Student: The target is a putative intracellular protease/amidase from Luteibacter, possibly just one domain of it.

Target: MSTEWERGTVMRDAVYFLIFDGFADWQTALALYEIRRPCDWRVRVIAQTMTPVQSASGLRVTPDETLDALEPAHAALIVLPGGHAWERGRLDYAAHAAQRVHDAGGTVAASGSAMLATSHLAGGSRYVCAPEHGGLEFARGVIAALDLYEPGDRESWYRLFKHGHPATA

Starting minibinder, 78 residues: MSEKEKEKLKKTEAEINVTVYKAQQKSKKTGEPQPVTLKIEINGDEFEVEGVVSYDDVEAGERMIREFLEKYRKKKAQ

Co-folded model of the target and the binder:
Amino acid sequence: MSTEWERGTVMRDAVYFLIFDGFADWQTALALYEIRRPCDWRVRVIAQTMTPVQSASGLRVTPDETLDALEPAHAALIVLPGGHAWERGRLDYAAHAAQRVHDAGGTVAASGSAMLATSHLAGGSRYVCAPEHGGLEFARGVIAALDLYEPGDRESWYRLFKHGHPATA
Amino acid sequence: MSEKEKEKLKKTEAEINVTVYKAQQKSKKTGEPQPVTLKIEINGDEFEVEGVVSYDDVEAGERMIREFLEKYRKKKAQ
Repeated sequence: MSTEWERGTVMRDAVYFLIFDGFADWQTALALYEIRRPCDWRVRVIAQTMTPVQSASGLRVTPDETLDALEPAHAALIVLPGGHAWERGRLDYAAHAAQRVHDAGGTVAASGSAMLATSHLAGGSRYVCAPEHGGLEFARGVIAALDLYEPGDRESWYRLFKHGHPATA
Repeated sequence: MSEKEKEKLKKTEAEINVTVYKAQQKSKKTGEPQPVTLKIEINGDEFEVEGVVSYDDVEAGERMIREFLEKYRKKKAQ
């Protein structure tokens, strides 16, 4: 069954958010808030196991599902936070999951050190990235990728968070 | 600007971000600033973005993106 046909009949309603011990929750928090705010997306927190993990800021987070439940054809987006586990080579399984989402037509959003494992996607389509201190720009990229807000409102959103004043209509 | 042109600019920005980030990580390991050179082609026009970045230069990616966009605008104004 071709992916073009399945994409034409399959709703891409899922957003997957990867967690692991030490994940840099602060890098992606604004993006995740904006994804959840309209309540239009099926947001799934995913991990290698169902064991709770601790974020870099000390939050204890229980995943919704393991990566075995990942459905690439239903994924509009997979969000990859940064963290030292990427540099330590412990997240090959997550890089493979992200590649499956991308191959199926979804978007990969990589923050900070997650860029190291996804850099081959740069220069191509459906790839959002930002450095670890670019959480606002990361959220801006995710907003655009999921078509959140009207296009003109996205600029007002960005300027509000960046400068304290939205763009004048 | 066309949708295809906007898409190419977004791809270029991602490429700059990744290239700068890798150089920053290398700078962190070596303790030395790292040169960055990126050659970009858009619709037959060639652009070069270059600089030297250190691991603590948090604005390097944004700065190089801004420099690229300025070169792009000047080329289009010809």

Where is the site?

Tutor: The binder's first helix lies along the target's helical M115, L116 and S119 and the loop at A122 to G124. All structures and outcomes here are computer predictions, not measurements.

Student: What about E to Y at position 62? In the binder's second helix, E62 only grazes target K162.

Tutor: That is a predicted loss. The tyrosine finds no lasting partner, and binder V58 loses contact with target H133.

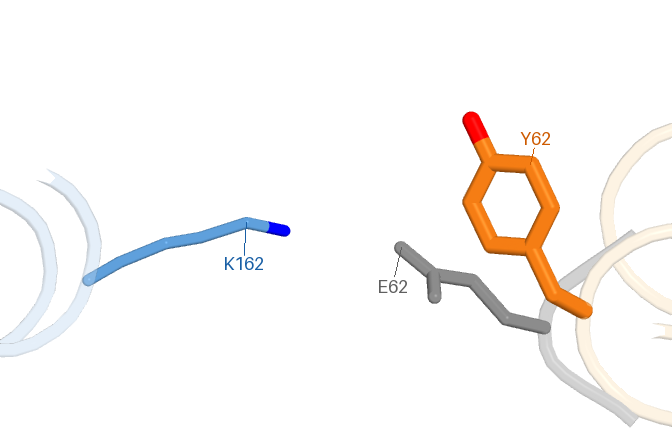
E to Y at position 62 near target K162, with old side chains gray, new ones orange and target residues blue. Only one of the repeated predictions is pictured each time, with dashes for its possible hydrogen bonds; a bond that most other predictions lack is treated as absent in the text.

Student: Y to V at position 21, with E to K at position 32? Y21 touches target G112, S113, M115, L116 and E132, hydrogen bonding to E132 and the S113 backbone. Loop residue E32 has no steady contact.

Tutor: Computed binding goes up, making this the baseline. V21 touches only M115 and L116, and K32 stays clear. A compact hydrophobic group may suit that patch despite the lost hydrogen bonds, though neither edit is tested alone.

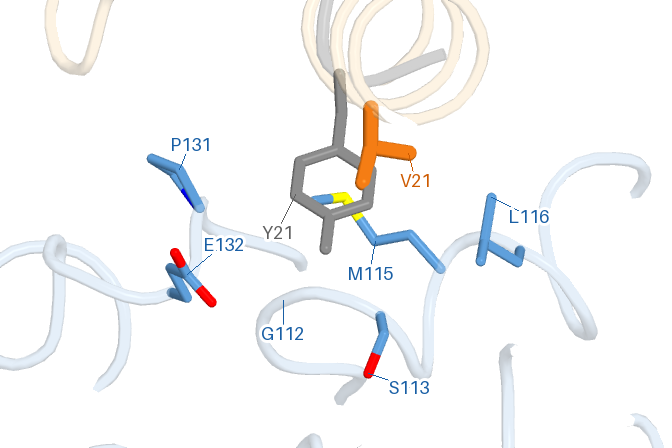
Y to V at position 21, with target G112, S113, M115, L116, P131 and E132.

Student: K to N at position 11? The lysine rests against target G123 and G124.

Tutor: A large predicted loss, with no reliable binding arrangement. Asparagine is a poor helix former and may unsettle this stretch.

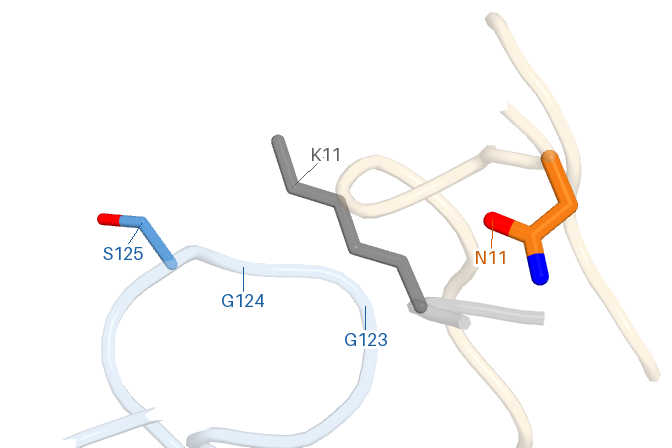
K to N at position 11, overlaid on the earlier pose beside target G123, G124 and S125.

Student: Q to N at position 25, with S to T at position 54? Q25 touches target L116; loop residue S54 has no steady partner.

Tutor: Computed binding drops sharply, and the binder cannot be placed with confidence. Asparagine may again weaken the helix, but threonine could contribute.

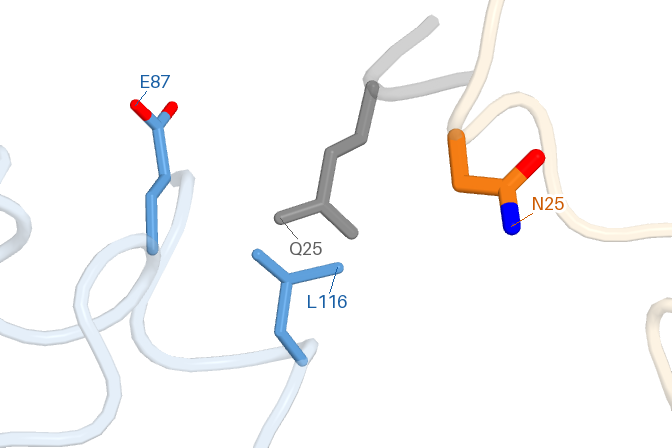
Q to N at position 25, overlaid on the earlier pose near target E87 and L116.

Student: E to Q at position 15? It lies against target A122 and G123.

Tutor: A predicted gain, and the baseline takes it. Q15 touches the same residues, so a neutral amide probably suits the loop's backbone carbonyls better than a negative charge.

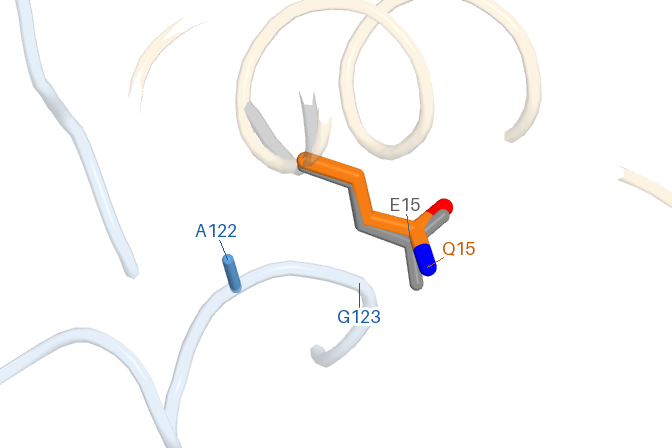
E to Q at position 15, beside target A122 and G123.

Student: V to L at position 18, with Y to D at position 55? V18 nestles among target M115, S119 and A122; loop residue Y55 makes no regular contact.

Tutor: Computed binding falls steeply, leaving no dependable pose. Leucine may be too big there, or losing the tyrosine may disturb the binder's fold.

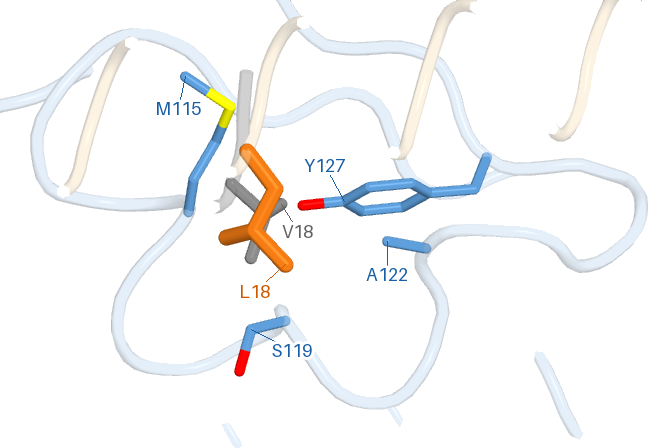
V to L at position 18, among target M115, S119, A122 and Y127.

Student: K to T at position 11, with E to S at position 62? K11 meets target G123 and G124, while E62 has no stable contact.

Tutor: The predicted loss is large, and the placement uncertain. Both new residues favor helices less, so either could be responsible.

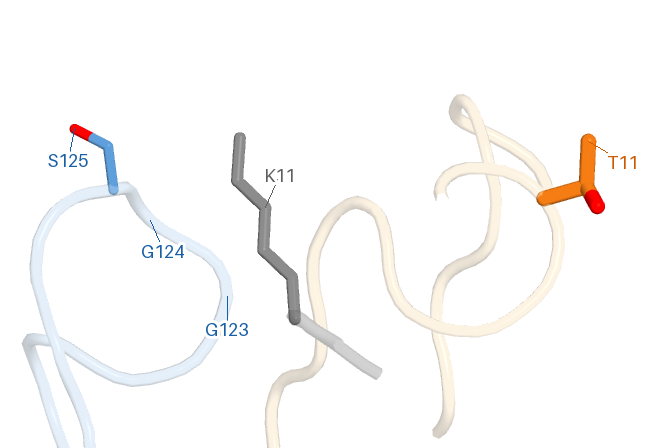
K to T at position 11, overlaid on the earlier pose beside target G123, G124 and S125.

Student: K to A at position 11, with N to L at position 17? K11 lies on those same glycines, and N17 on target M115.

Tutor: Computed binding rises, and both edits enter the baseline. A11 makes a backbone-to-backbone hydrogen bond with target G123, L17 meets target C129 and P131, and binder V18 gains target Y127. A closer approach and added hydrophobic packing could both help.

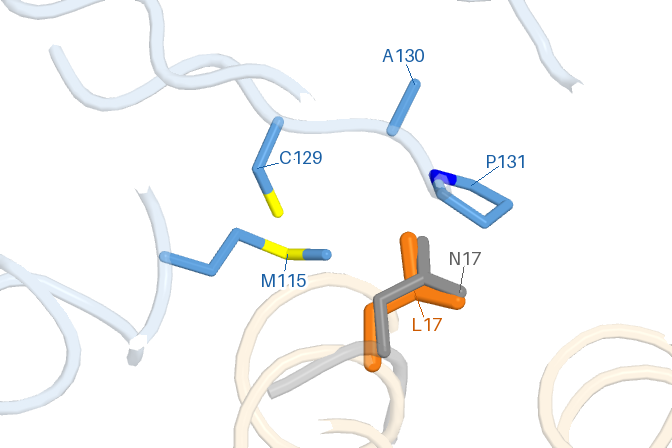
N to L at position 17, with target M115, C129, A130 and P131.

Student: V to L at position 21, with Q to V at position 25? V21 covers target M115 and L116, and Q25 touches L116.

Tutor: Computed binding is essentially unchanged, so the baseline stays. Both positions keep their partners, though binder V18 loses target Y127. This patch seems to accept different aliphatic shapes.

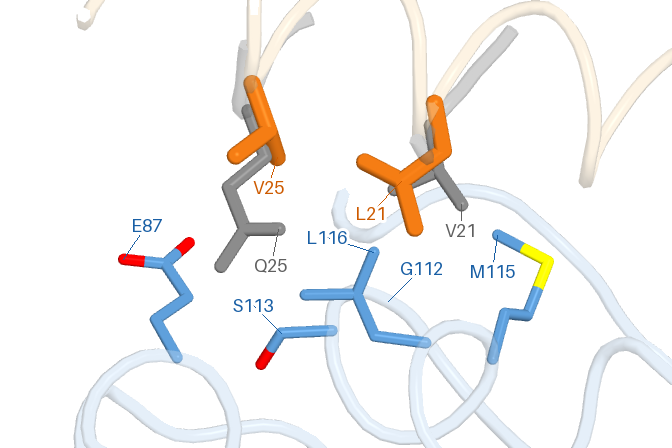
V to L at position 21 and Q to V at position 25, near target E87, M115 and L116.

Student: K to R at position 22, with Q to K at position 25? K22 just brushes target L116 and S119; Q25 rests on L116.

Tutor: Computed binding goes down. R22 hydrogen bonds to S119 and K25 still touches L116, so the contacts don't explain it.

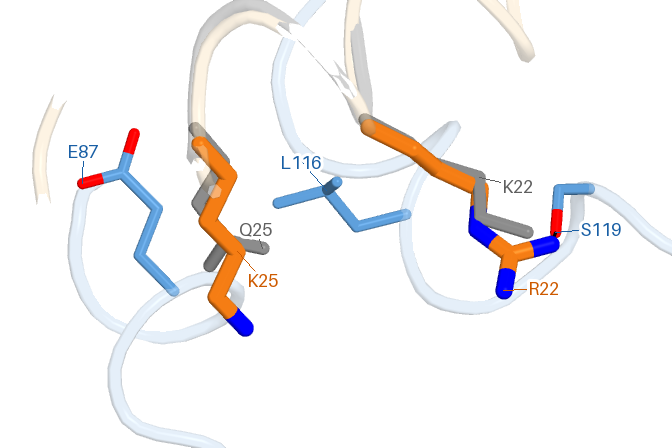
K to R at position 22 and Q to K at position 25, with target E87, L116 and S119.

Student: A to E at position 11, with Q to N at position 15? A11 hydrogen bonds to target G123, and Q15 touches A122 and G123.

Tutor: This mutant brings a predicted loss. E11 touches G123 and G124 without the backbone bond, N15 reaches only A122, and binder V18 loses target Y127. The helix may sit less snugly.

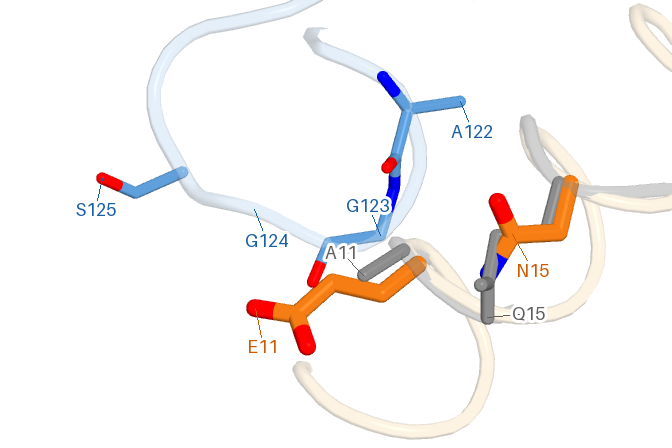
A to E at position 11 and Q to N at position 15, along target A122 to S125.

Student: A to L at position 11, with Q to E at position 15, starting from those same baseline contacts?

Tutor: Computed binding goes far down. L11 touches target G123 and G124 but lacks the backbone bond, E15 keeps A122 and G123, and binder A14 loses A122. Leucine may hold the helix away, while glutamate restores a charge already disfavored here.

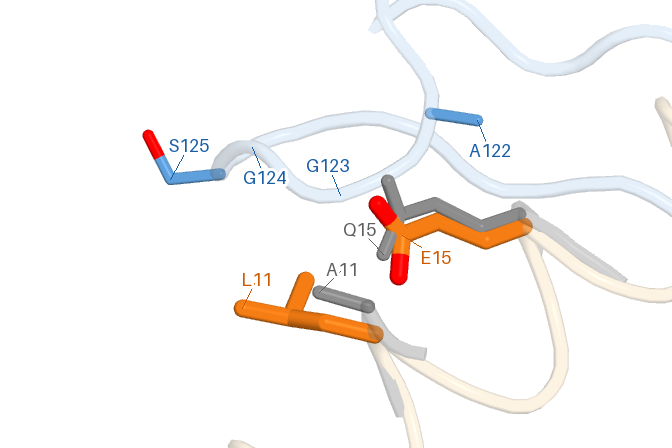
A to L at position 11 and Q to E at position 15, along target A122 to S125.

Student: Q to E at position 25 alone? The glutamine sits against target L116.

Tutor: Neither a predicted gain nor a loss, so Q25 stays. E25 keeps L116 and also touches target E87, suggesting this position tolerates even neighboring like charges.

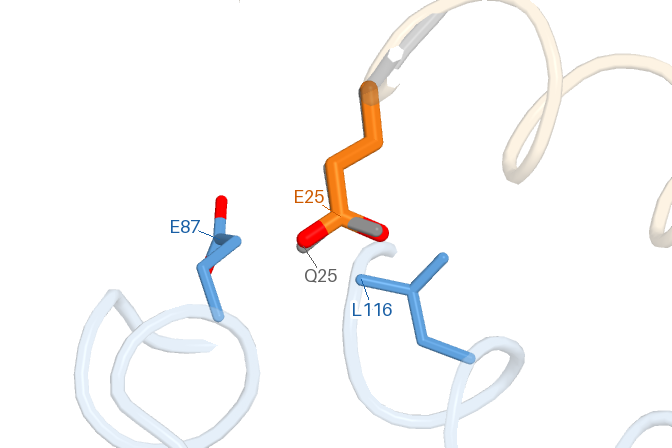
Q to E at position 25, with target E87 and L116.

Student: A to I at position 14, with Q to M at position 15? A14 fits against target A122 and Y127, and Q15 against A122 and G123.

Tutor: A heavy predicted loss, without a trustworthy pose. Isoleucine may crowd the space alanine fills, though methionine's share is unknown.

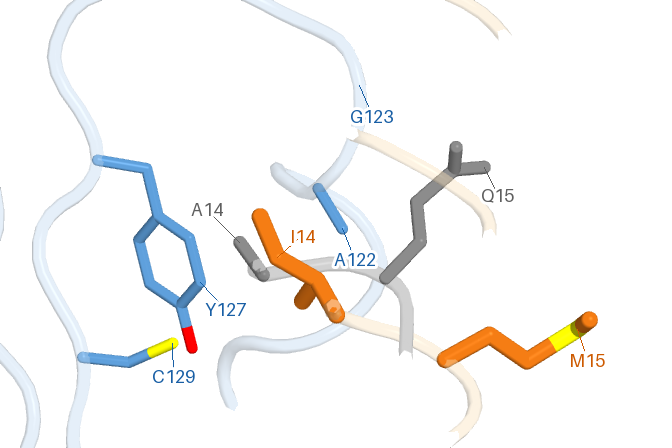
A to I at position 14 and Q to M at position 15, with target A122, G123, Y127 and C129.

Student: V to Y at position 18? The valine contacts target M115, S119, A122 and Y127.

Tutor: Computed binding plunges, and no convincing arrangement emerges. The ring probably overfills this hollow, consistent with the leucine mutant here.

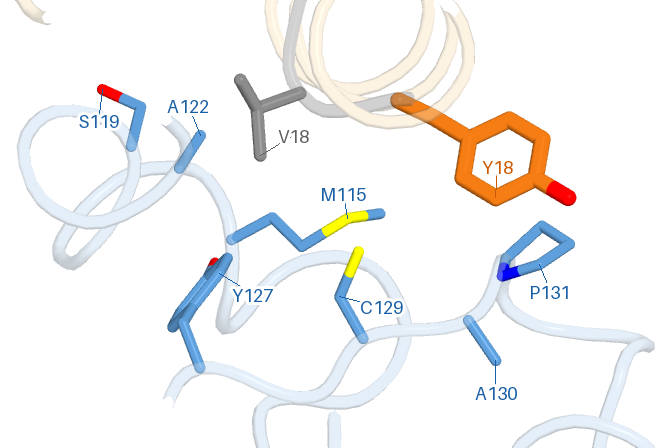
V to Y at position 18, among target residues including M115, S119, A122 and Y127.

Student: A to P at position 14, where alanine meets target A122 and Y127?

Tutor: The predicted loss is severe, and the pose unresolved. Proline lacks the backbone NH that helical hydrogen bonding needs, so it likely distorts the contacting helix.

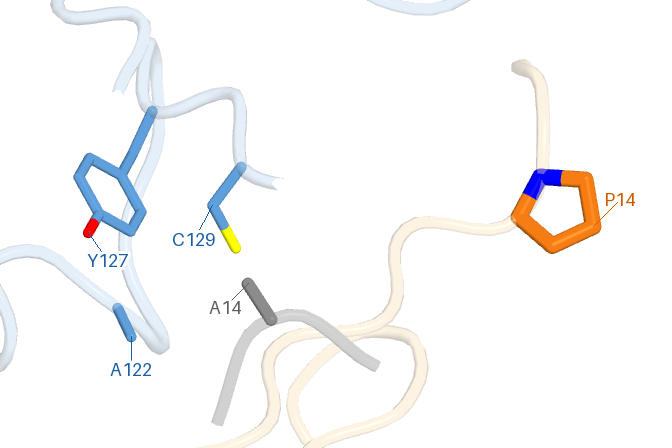
A to P at position 14, overlaid on the earlier pose near target A122, Y127 and C129.

Student: Which design comes out best?

Tutor: The baseline carrying A11, Q15, L17, V21 and K32, with a confidently modelled interface and a large predicted gain over the start.

Final design: MSEKEKEKLKATEAQILVTVVKAQQKSKKTGKPQPVTLKIEINGDEFEVEGVVSYDDVEAGERMIREFLEKYRKKKAQ

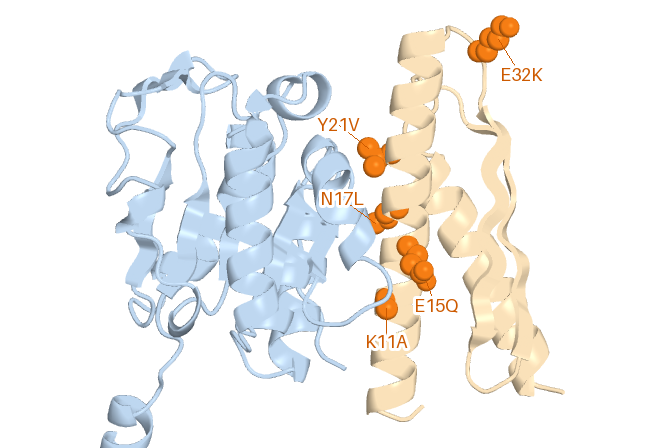
The final complex, target pale blue and binder pale orange, with side chains that differ from the start as orange spheres.

Student: So what does this target want?

Tutor: The predictions favor an intact helix with a compact, mostly hydrophobic face. That means alanine at binder position 11, its backbone bonding to target G123, alanine at 14 against A122 and Y127, and neutral glutamine at 15. They favor leucine at 17 on target C129 and P131, valine at 18 among M115, S119, A122 and Y127, and an aliphatic residue at 21 on M115 and L116. Position 25 accepts glutamine, glutamate or valine.

At the edges, binder K28 forms a modelled salt bridge with target E87, and binder E62 a hydrogen bond with target H133. The predictions argue against bulk at 14 or 18, negative charge at 15, and poor helix formers at 11 or 14, though several of these lessons rest on paired edits.